# Fitting an antibody Fv to a PRC-barrel protein

This site on a PRC-barrel domain-containing protein from Bradyrhizobium posed a mixed chemical problem. Greasy valine and methionine side chains lay near arginines and an aspartate-bearing loop, so a binder had to cover nonpolar surface while accommodating both kinds of charge.

Target: MASLRRAHQPEAALQLVKHRATVILREHVQVEAELVGRAAVLTDGTAGTVESVALDESHGLRISIKGHIGKWPISTIRMLQP

Starting Fv: VH: QVQLQESGAEVMKPGASVKISCKATGYISRYLLIEWVKQRPGHGLEWIGEIILQVGYTYYNEKFKGKATFTADTSSNTAYMQLSSLTSEDSAVYYCARRDQGSSYWGQGTTLTVSS VL: DIELTQSPATLSVTPGDSVSLSCRASQSVENFLHWYQQKSHESPRLLIKYASTLLSGIPSRFSGSGSGTDFTLSINSVETEDFGMYFCQQLYDAPLTFGGGTKLEIK

Predicted complex (target, then binder):
């Protein structure tokens, strides 16, 4: 039965990865729905309407502000209005 | 350009409270974001927290919760910081600073001396 | 809280020397790091925003580099007006902490 343990690890790991990917997508869509269209003020004093939310492979979730060039981490949001 | 003027130096007794003001003049965009910073010799710069005057948003560094309270008068573009229950550890220079699109503009500092 | 560690604490140099000041973050702050100069009896003055962007009016002998956790402020050919304290501040996440500072002093 030792080989049975090894035979099941790859399959169980794949199922966990598939589940996590579904959760990640759902959370991204939810964050996008909660942020886009709202006014924000960022740590550097940049302010405006949140235009988009994107996942950056190297840096995680980012927002863009309408009329500003750049993408900011979620952590830099200081204030959010409806 | 933007200027920040702080209130004058204060000498206070332990247990008292003090209120320091920071008036912004010059061009003010839709939001005025003011941060407060403490400087003691040997302790460097400590970030106390921030206020956005127009919306009443405040955020406090946990270290200063219960010590510092931010208020504002939006019509005069003036931010206030009240320090309560003063001790000798509160003796410092207190700065306000405005963050605006990556730039930072500083007041001249308010020296607070707490002595028995 | 994101800690910023500046080194050295004191840097003694002769005018004309070139120097580098270090700021290290306890976690990535990306390029959300500012550098300030504070001369005796003055308020801090912003030199560099976003790790490497020199503010208007700051002499070109100042430069900044780095991203993530390791940052450097460089001064090519130090002038007598450059002596004073230098601080880094992260703007990645609140509390928006400062480094402990580096004192640049005349040898």
């Amino acid at each position: 039965m030792a080989s049975l343990r090894r035979a099941h690890q790859p399959e169980a790991a794949l199922q966990l990865v598939k589940h996590r990917a579904t959760v990640i997508l759902r959370e991204h869509v939810q964050v996008e729905a909660e942020l886009v269209g709202r006014a924000a003020v960022l740590t550097d004093g940049t302010a405006g309407t949140v235009e988009s939310v994107a996942l950056d492979e190297s840096h995680g979730l980012r927002i863009s502000i309408k009329g500003h060039i750049g993408k900011w981490p979620i952590s830099t949001i200081r204030m959010l209005q409806p | 350009q933007v200027q920040l003027q702080e209130s004058g130096a204060e000498v206070m007794k332990p247990g008292a409270s003090v209120k320091i003001s920071c008036k912004a003049t010059g061009y003010i965009s839709r939001y005025l974001l003011i941060e407060w910073v403490k400087q003691r010799p040997g302790h460097g710069l400590e970030w106390i927290g921030e206020i956005i005057l127009q919306v009443g948003y405040t955020y406090y560094n946990e270290k200063f919760k219960g010590k510092a309270t931010f208020t504002a008068d939006t019509s005069s573009n003036t931010a206030y910081m009240q320090l309560s229950s003063l001790t000798s550890e509160d003796s410092a220079v207190y700065y306000c600073a405005r963050r605006d699109q990556g730039s930072s503009y500083w007041g001249q500092g308010t020296t607070l001396t707490v002595s028995s | 809280d994101i800690e910023l560690t500046q080194s050295p604490a004191t840097l003694s140099v002769t005018p004309g020397d070139s120097v580098s000041l270090s700021c290290r973050a306890s976690q990535s702050v990306e390029n959300f790091l500012h550098w300030y100069q504070q001369k005796s009896h003055e308020s801090p003055r912003l030199l560099i925003k976003y790790a490497s962007t020199l503010l208007s009016g700051i002499p070109s002998r100042f430069s900044g580099s780095g991203s993530g956790t390791d940052f450097t402020l460089s001064i090519n050919s130090v002038e007598t007006e450059d002596f004073g304290m230098y601080f880094c501040q992260q703007l990645y996440d609140a509390p928006l902490t400062f480094g402990g500072g580096t004192k640049l002093e005349i040898k």

All structures and binding effects here were predicted by computation, and none was measured. Binder residues carry H: (heavy chain) or L: (light chain), while target residues have no prefix. Numbering is sequential along each chain and follows no antibody scheme.

In the starting design, H:Y31, H:I52 and H:V55 covered the V41/M79 patch, and H:E50 paired with R78. CDR-H3 and L:L91 held the T43/D44 loop, while L:F32 lay against W72, P73 and T76.

## H:Y59W + L:L91G + L:D93I

For these swaps, the model expected binding to fall sharply from the start. L:L91 had rested against T43 and D44, L:D93 against S75, and H:Y59 had grazed R78. The mutant could not be placed reliably, but glycine may have left a hollow beside the target loop.

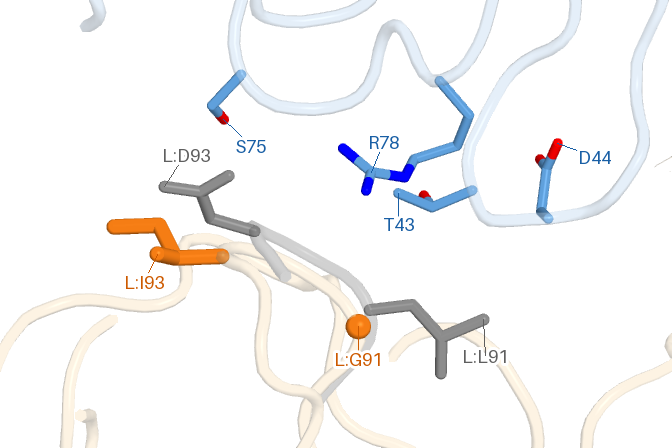
L:L91G and L:D93I are overlaid on the earlier pose near T43, D44, S75 and R78, with old side chains gray, new ones orange and target residues blue. Here and below, any dashes link polar atoms that lie close in one sampled model; the text goes by what most predictions agree on, which may be fewer bonds.

## L:Y50W + L:L91R

Put simply, this pair was predicted to make the binder stick far less tightly. L:Y50 had hydrogen-bonded to D44, which L:L91 also touched. No dependable pose emerged, though two larger side chains could have crowded that loop.

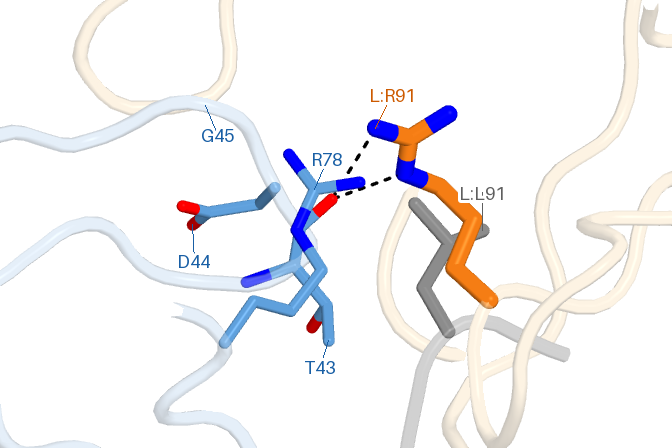
L:L91R is shown with T43, D44, G45 and R78.

## L:A94G

On this prediction, L:A94G would make binding stronger, and the mutant became the running best. The alanine in CDR-L3 had only brushed R78, whereas the glycine hydrogen-bonded to it through its backbone. L:L96 gained packing against R78, while H:E50 lost its packing but kept the salt bridge. Removing the methyl group may have let R78 settle against the backbone, outweighing its new proximity to the positive H:R99.

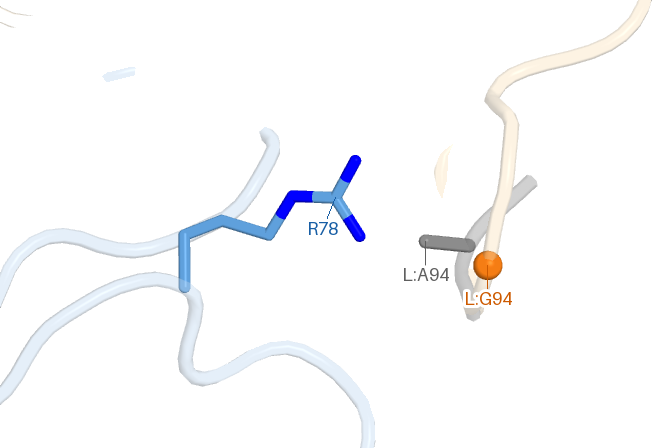
L:A94G is shown with R78.

## H:Y31F + H:D100T + L:D93G

For this binder, the three swaps were computed to be about binding-neutral, and they were not kept. Without its hydroxyl, H:F31 lost the hydrogen bond to Q81 and traded A47 for A39, but still covered V41 and M79. H:T100 stayed peripheral, L:G93 loosened from S75, and H:Q101 gained a hydrogen bond to target H68. Small gains and losses may have cancelled.

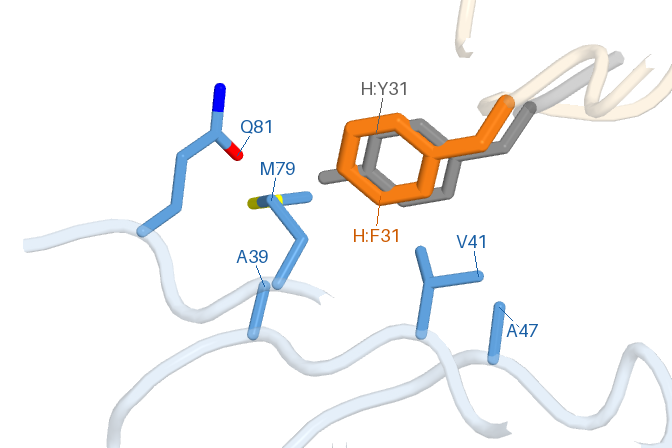
H:Y31F is shown with A39, V41, A47, M79 and Q81.

## H:Q101D

For H:Q101D, the model expected binding to hold. The glutamine had leaned on target H68 and made a backbone-to-backbone hydrogen bond with D44. Aspartate replaced both with a hydrogen bond to H68, apparently an even trade, and the running best stood.

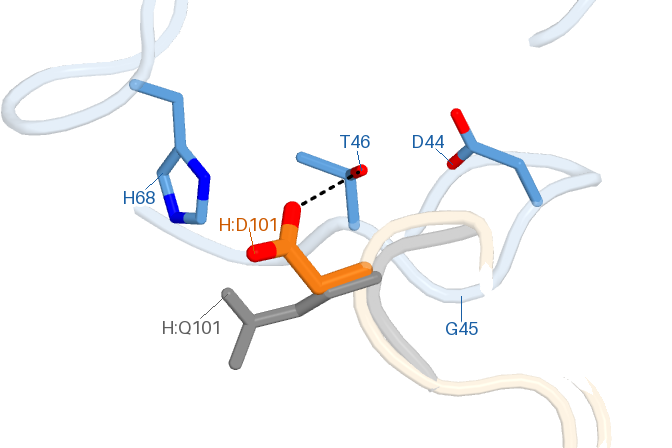
H:Q101D is shown with D44, G45, T46 and H68.

## L:N31D

In the model, L:N31D left the binder sticking much as before. Neither residue at this CDR-L1 position made lasting contact with the target, so the added charge probably had little to act on. H:Y31 lost its packing against Q81 at no evident cost. The swap was set aside.

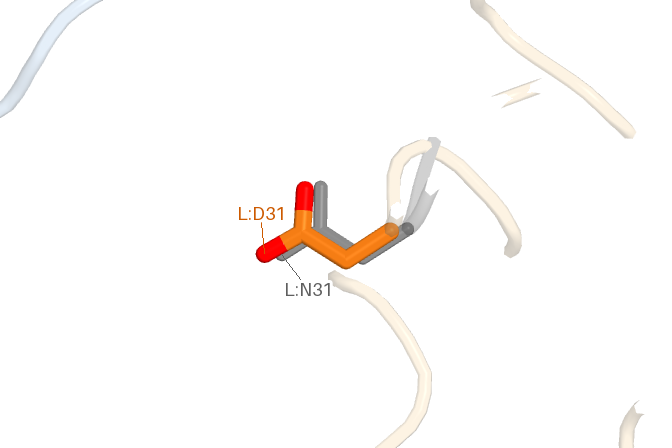
L:N31D is shown, with no target residue near enough to draw.

## H:E50R + H:R99K

On this prediction, the pair would make binding much weaker. H:E50 had formed the salt bridge to R78, and H:R99 had hydrogen-bonded to the T43 backbone. The mutant had no trustworthy pose. Facing R78 with another arginine was a likely source of repulsion, though the shorter lysine may also have missed T43.

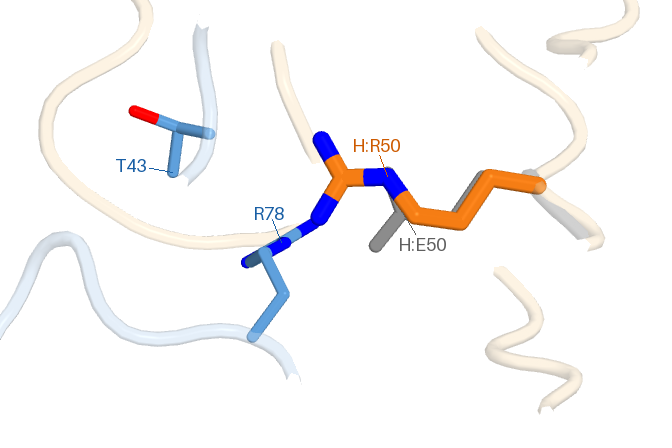
H:E50R is overlaid on the earlier pose near T43 and R78.

## H:D100L + L:E30D + L:F32Y

For this binder, these swaps severely hindered predicted binding. L:E30 had paired with R62 and touched target H59, L:F32 had covered W72, P73 and T76, and H:D100 had been marginal. The new contacts could not be established. Aspartate may have fallen short of R62, or the tyrosine hydroxyl may have fitted poorly in a packed spot.

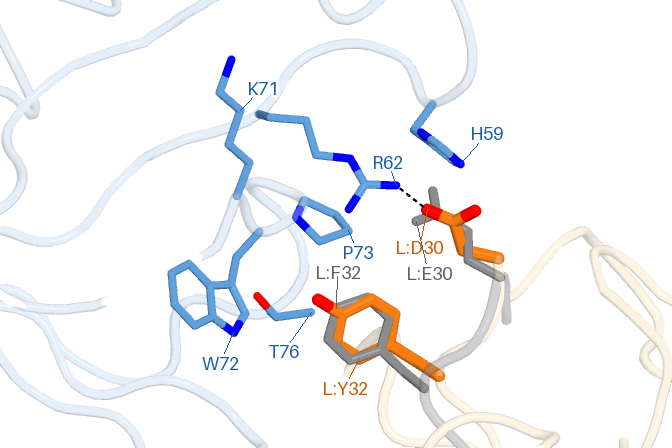
L:F32Y and L:E30D are shown with target H59, R62, W72, P73 and T76.

## H:L33V + H:V55I + L:D93W

For this trio, the model expected binding to fall steeply. H:L33 had skimmed the stretch around T43, H:V55 had sat against M79, and L:D93 against S75. Added bulk at either of the last two positions could have interfered, but without a credible pose the cause stayed open.

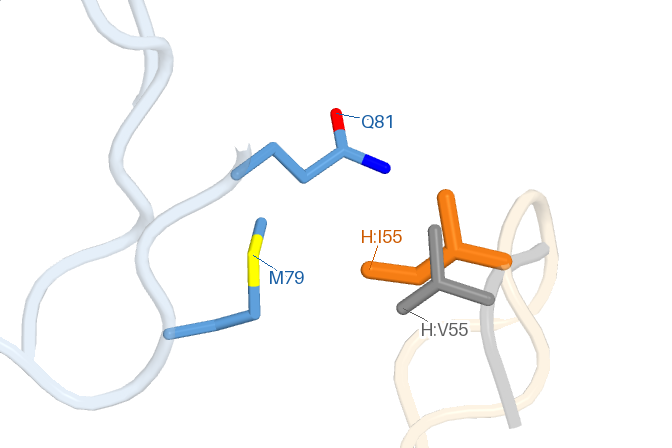
H:V55I is shown with M79 and Q81.

## H:Y57Q + L:Y50E + L:L91Y

Put simply, the mutant was predicted to stick less tightly. L:E50 replaced a hydrogen bond to D44 with a nearby like charge, a plausible penalty. H:Q57 kept the M79 contact and bonded to the R78 backbone, but lost tyrosine's packing against that arginine. L:Y91 preserved the leucine's contacts. Elsewhere, L:G94 lost its bond to R78 and L:L96 came off T43.

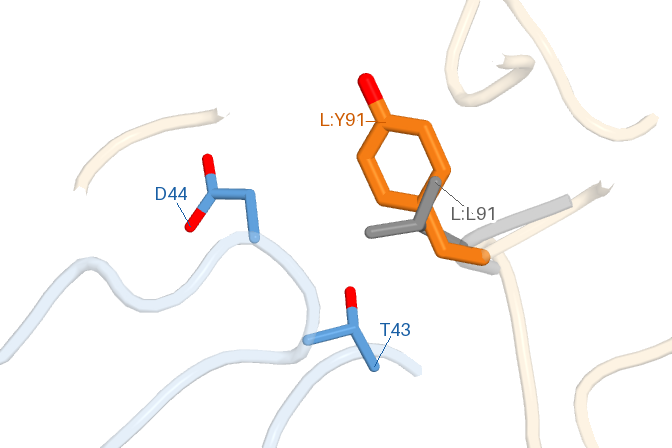
L:L91Y is shown with T43 and D44.

## H:Y59H + L:L91E

On this prediction, these swaps would make binding far weaker. H:Y59 had lain at the edge of R78, and L:L91 against T43 and D44. The model settled on no clear pose, but burying a carboxylate beside D44 would probably have been costly.

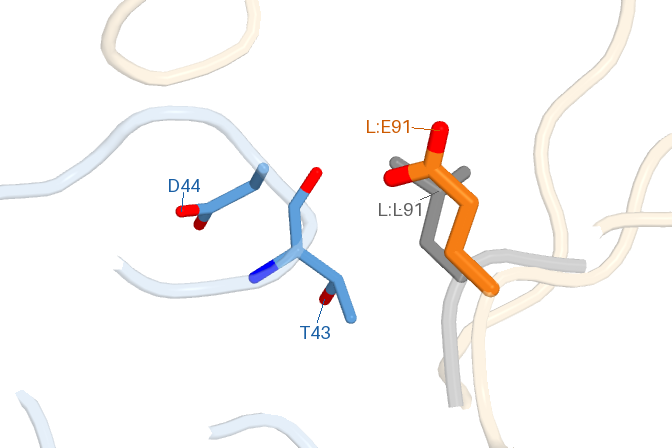
L:L91E is overlaid on the earlier pose near T43 and D44.

## H:D100I + H:Q101D

For this binder, the pair helped predicted binding, and both swaps joined L:A94G in the running best. The contacts did not explain the gain. H:I100 only grazed D44 and G45, as the aspartate had, H:D101 gave up glutamine's firmer contacts with D44 and H68, and H:Y31 left A47. Because H:Q101D alone had been neutral, the benefit seemed to require H:D100I, either by itself or through the pairing.

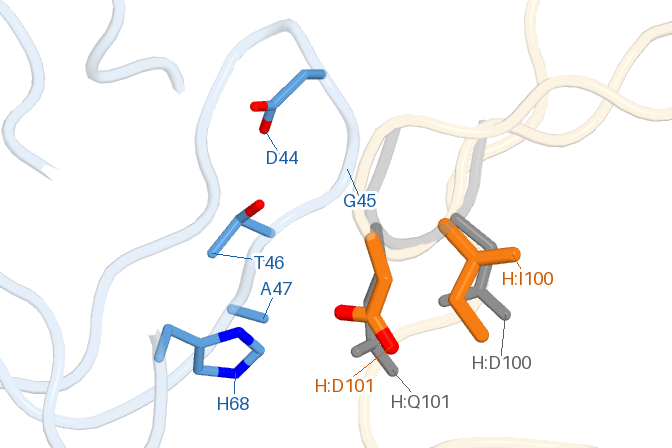
H:Q101D and H:D100I are shown with D44, G45, T46, A47 and H68.

## H:I100K + L:L91S + L:G94Q

For these swaps, the model expected binding to fall far below the new running best, and it found no reliable placement. Serine may have supplied too little of leucine's packing against T43 and D44, and glutamine may have disturbed the backbone bond from L:G94 to R78. The effect of lysine at the lightly engaged H:I100 position could not be separated.

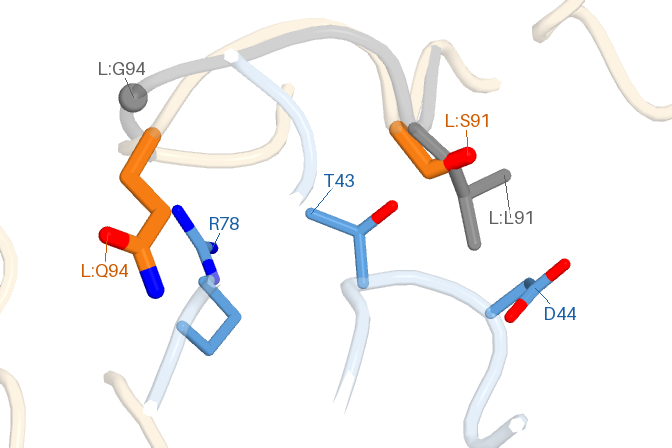
L:L91S and L:G94Q are overlaid on the earlier pose near T43, D44 and R78.

## H:Y59T + H:D101T

In short, the two threonines were predicted to make the binder stick much less tightly. In the running best, H:Y59 now lay against R78, while H:D101 only brushed the D44 loop and H68. The mutant's pose was uncertain, but losing an aromatic face beside the arginine was a plausible cause.

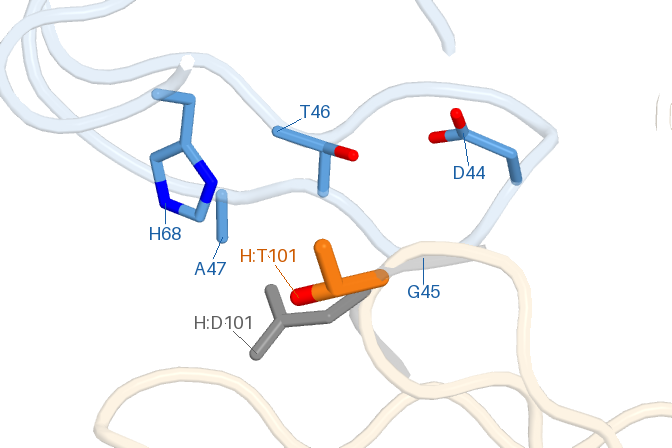
H:D101T is shown with D44, G45, T46, A47 and H68.

## H:S103R + L:F32M + L:Y50K

On this prediction, the trio would make binding stronger, and all three were carried forward. L:K50 gave up tyrosine's contacts with D44, instead hydrogen-bonding to the K71 backbone and lying against W72. The flexible L:M32 kept phenylalanine's contacts with W72, P73 and T76, and L:E30 gained packing against P73. H:R103, like the serine, scarcely reached D44. Extra positive charge near that aspartate may have helped, but no swap was tested alone.

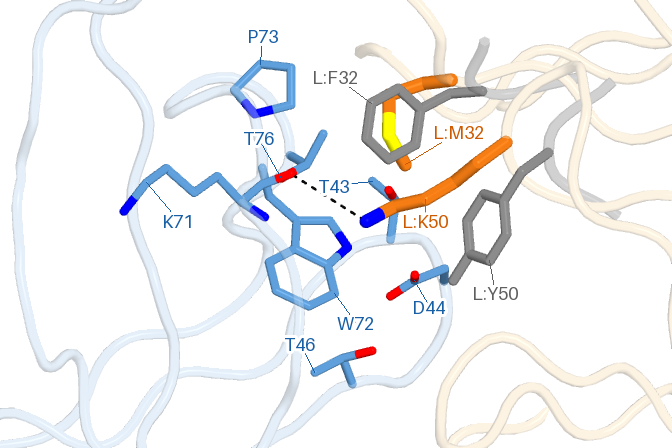
L:F32M and L:Y50K are shown with D44, K71, W72, P73 and T76.

## The overall best

The best design combined H:D100I + H:Q101D + H:S103R + L:F32M + L:Y50K + L:A94G. It was predicted to bind far better than the start, with moderate confidence in the modelled interface.

Final Fv: VH: QVQLQESGAEVMKPGASVKISCKATGYISRYLLIEWVKQRPGHGLEWIGEIILQVGYTYYNEKFKGKATFTADTSSNTAYMQLSSLTSEDSAVYYCARRIDGRSYWGQGTTLTVSS VL: DIELTQSPATLSVTPGDSVSLSCRASQSVENMLHWYQQKSHESPRLLIKKASTLLSGIPSRFSGSGSGTDFTLSINSVETEDFGMYFCQQLYDGPLTFGGGTKLEIK

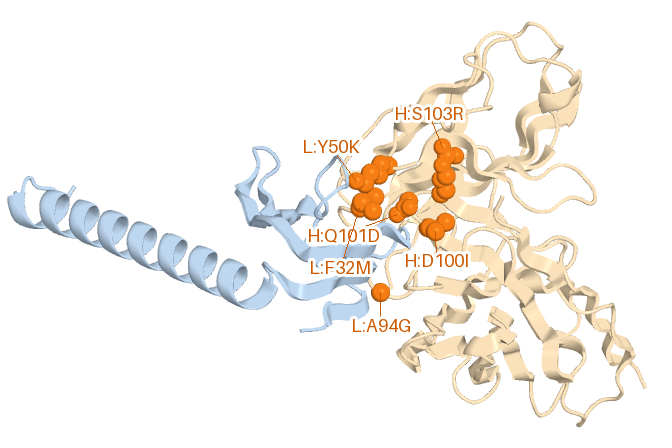
The whole final complex is shown with the target pale blue, the binder pale orange and side chains that differ from the start as orange spheres.

## What the target wanted

The predictions favored surrounding R78 with an acid at H:E50, aromatic rings at H:Y57 and H:Y59, and an unobstructed backbone at L:G94. The V41/M79 patch suited nonpolar cover from H:Y31, H:I52 and H:V55. The loop around T43 and D44 was held by hydrophobic L:L91 and by backbone-mediated hydrogen bonds with H:R99, H:D101 and H:G102, with isoleucine favored over aspartate at the adjoining H:I100. Near W72 and P73, the favored set was nonpolar L:M32, long, basic L:K50, and L:E30 reaching to R62.

The predictions argued against like charges facing R78 or D44, and against small or charged replacements for L:L91. Those cautions came from mutants with several swaps, so they were less certain than the isolated gain from L:A94G.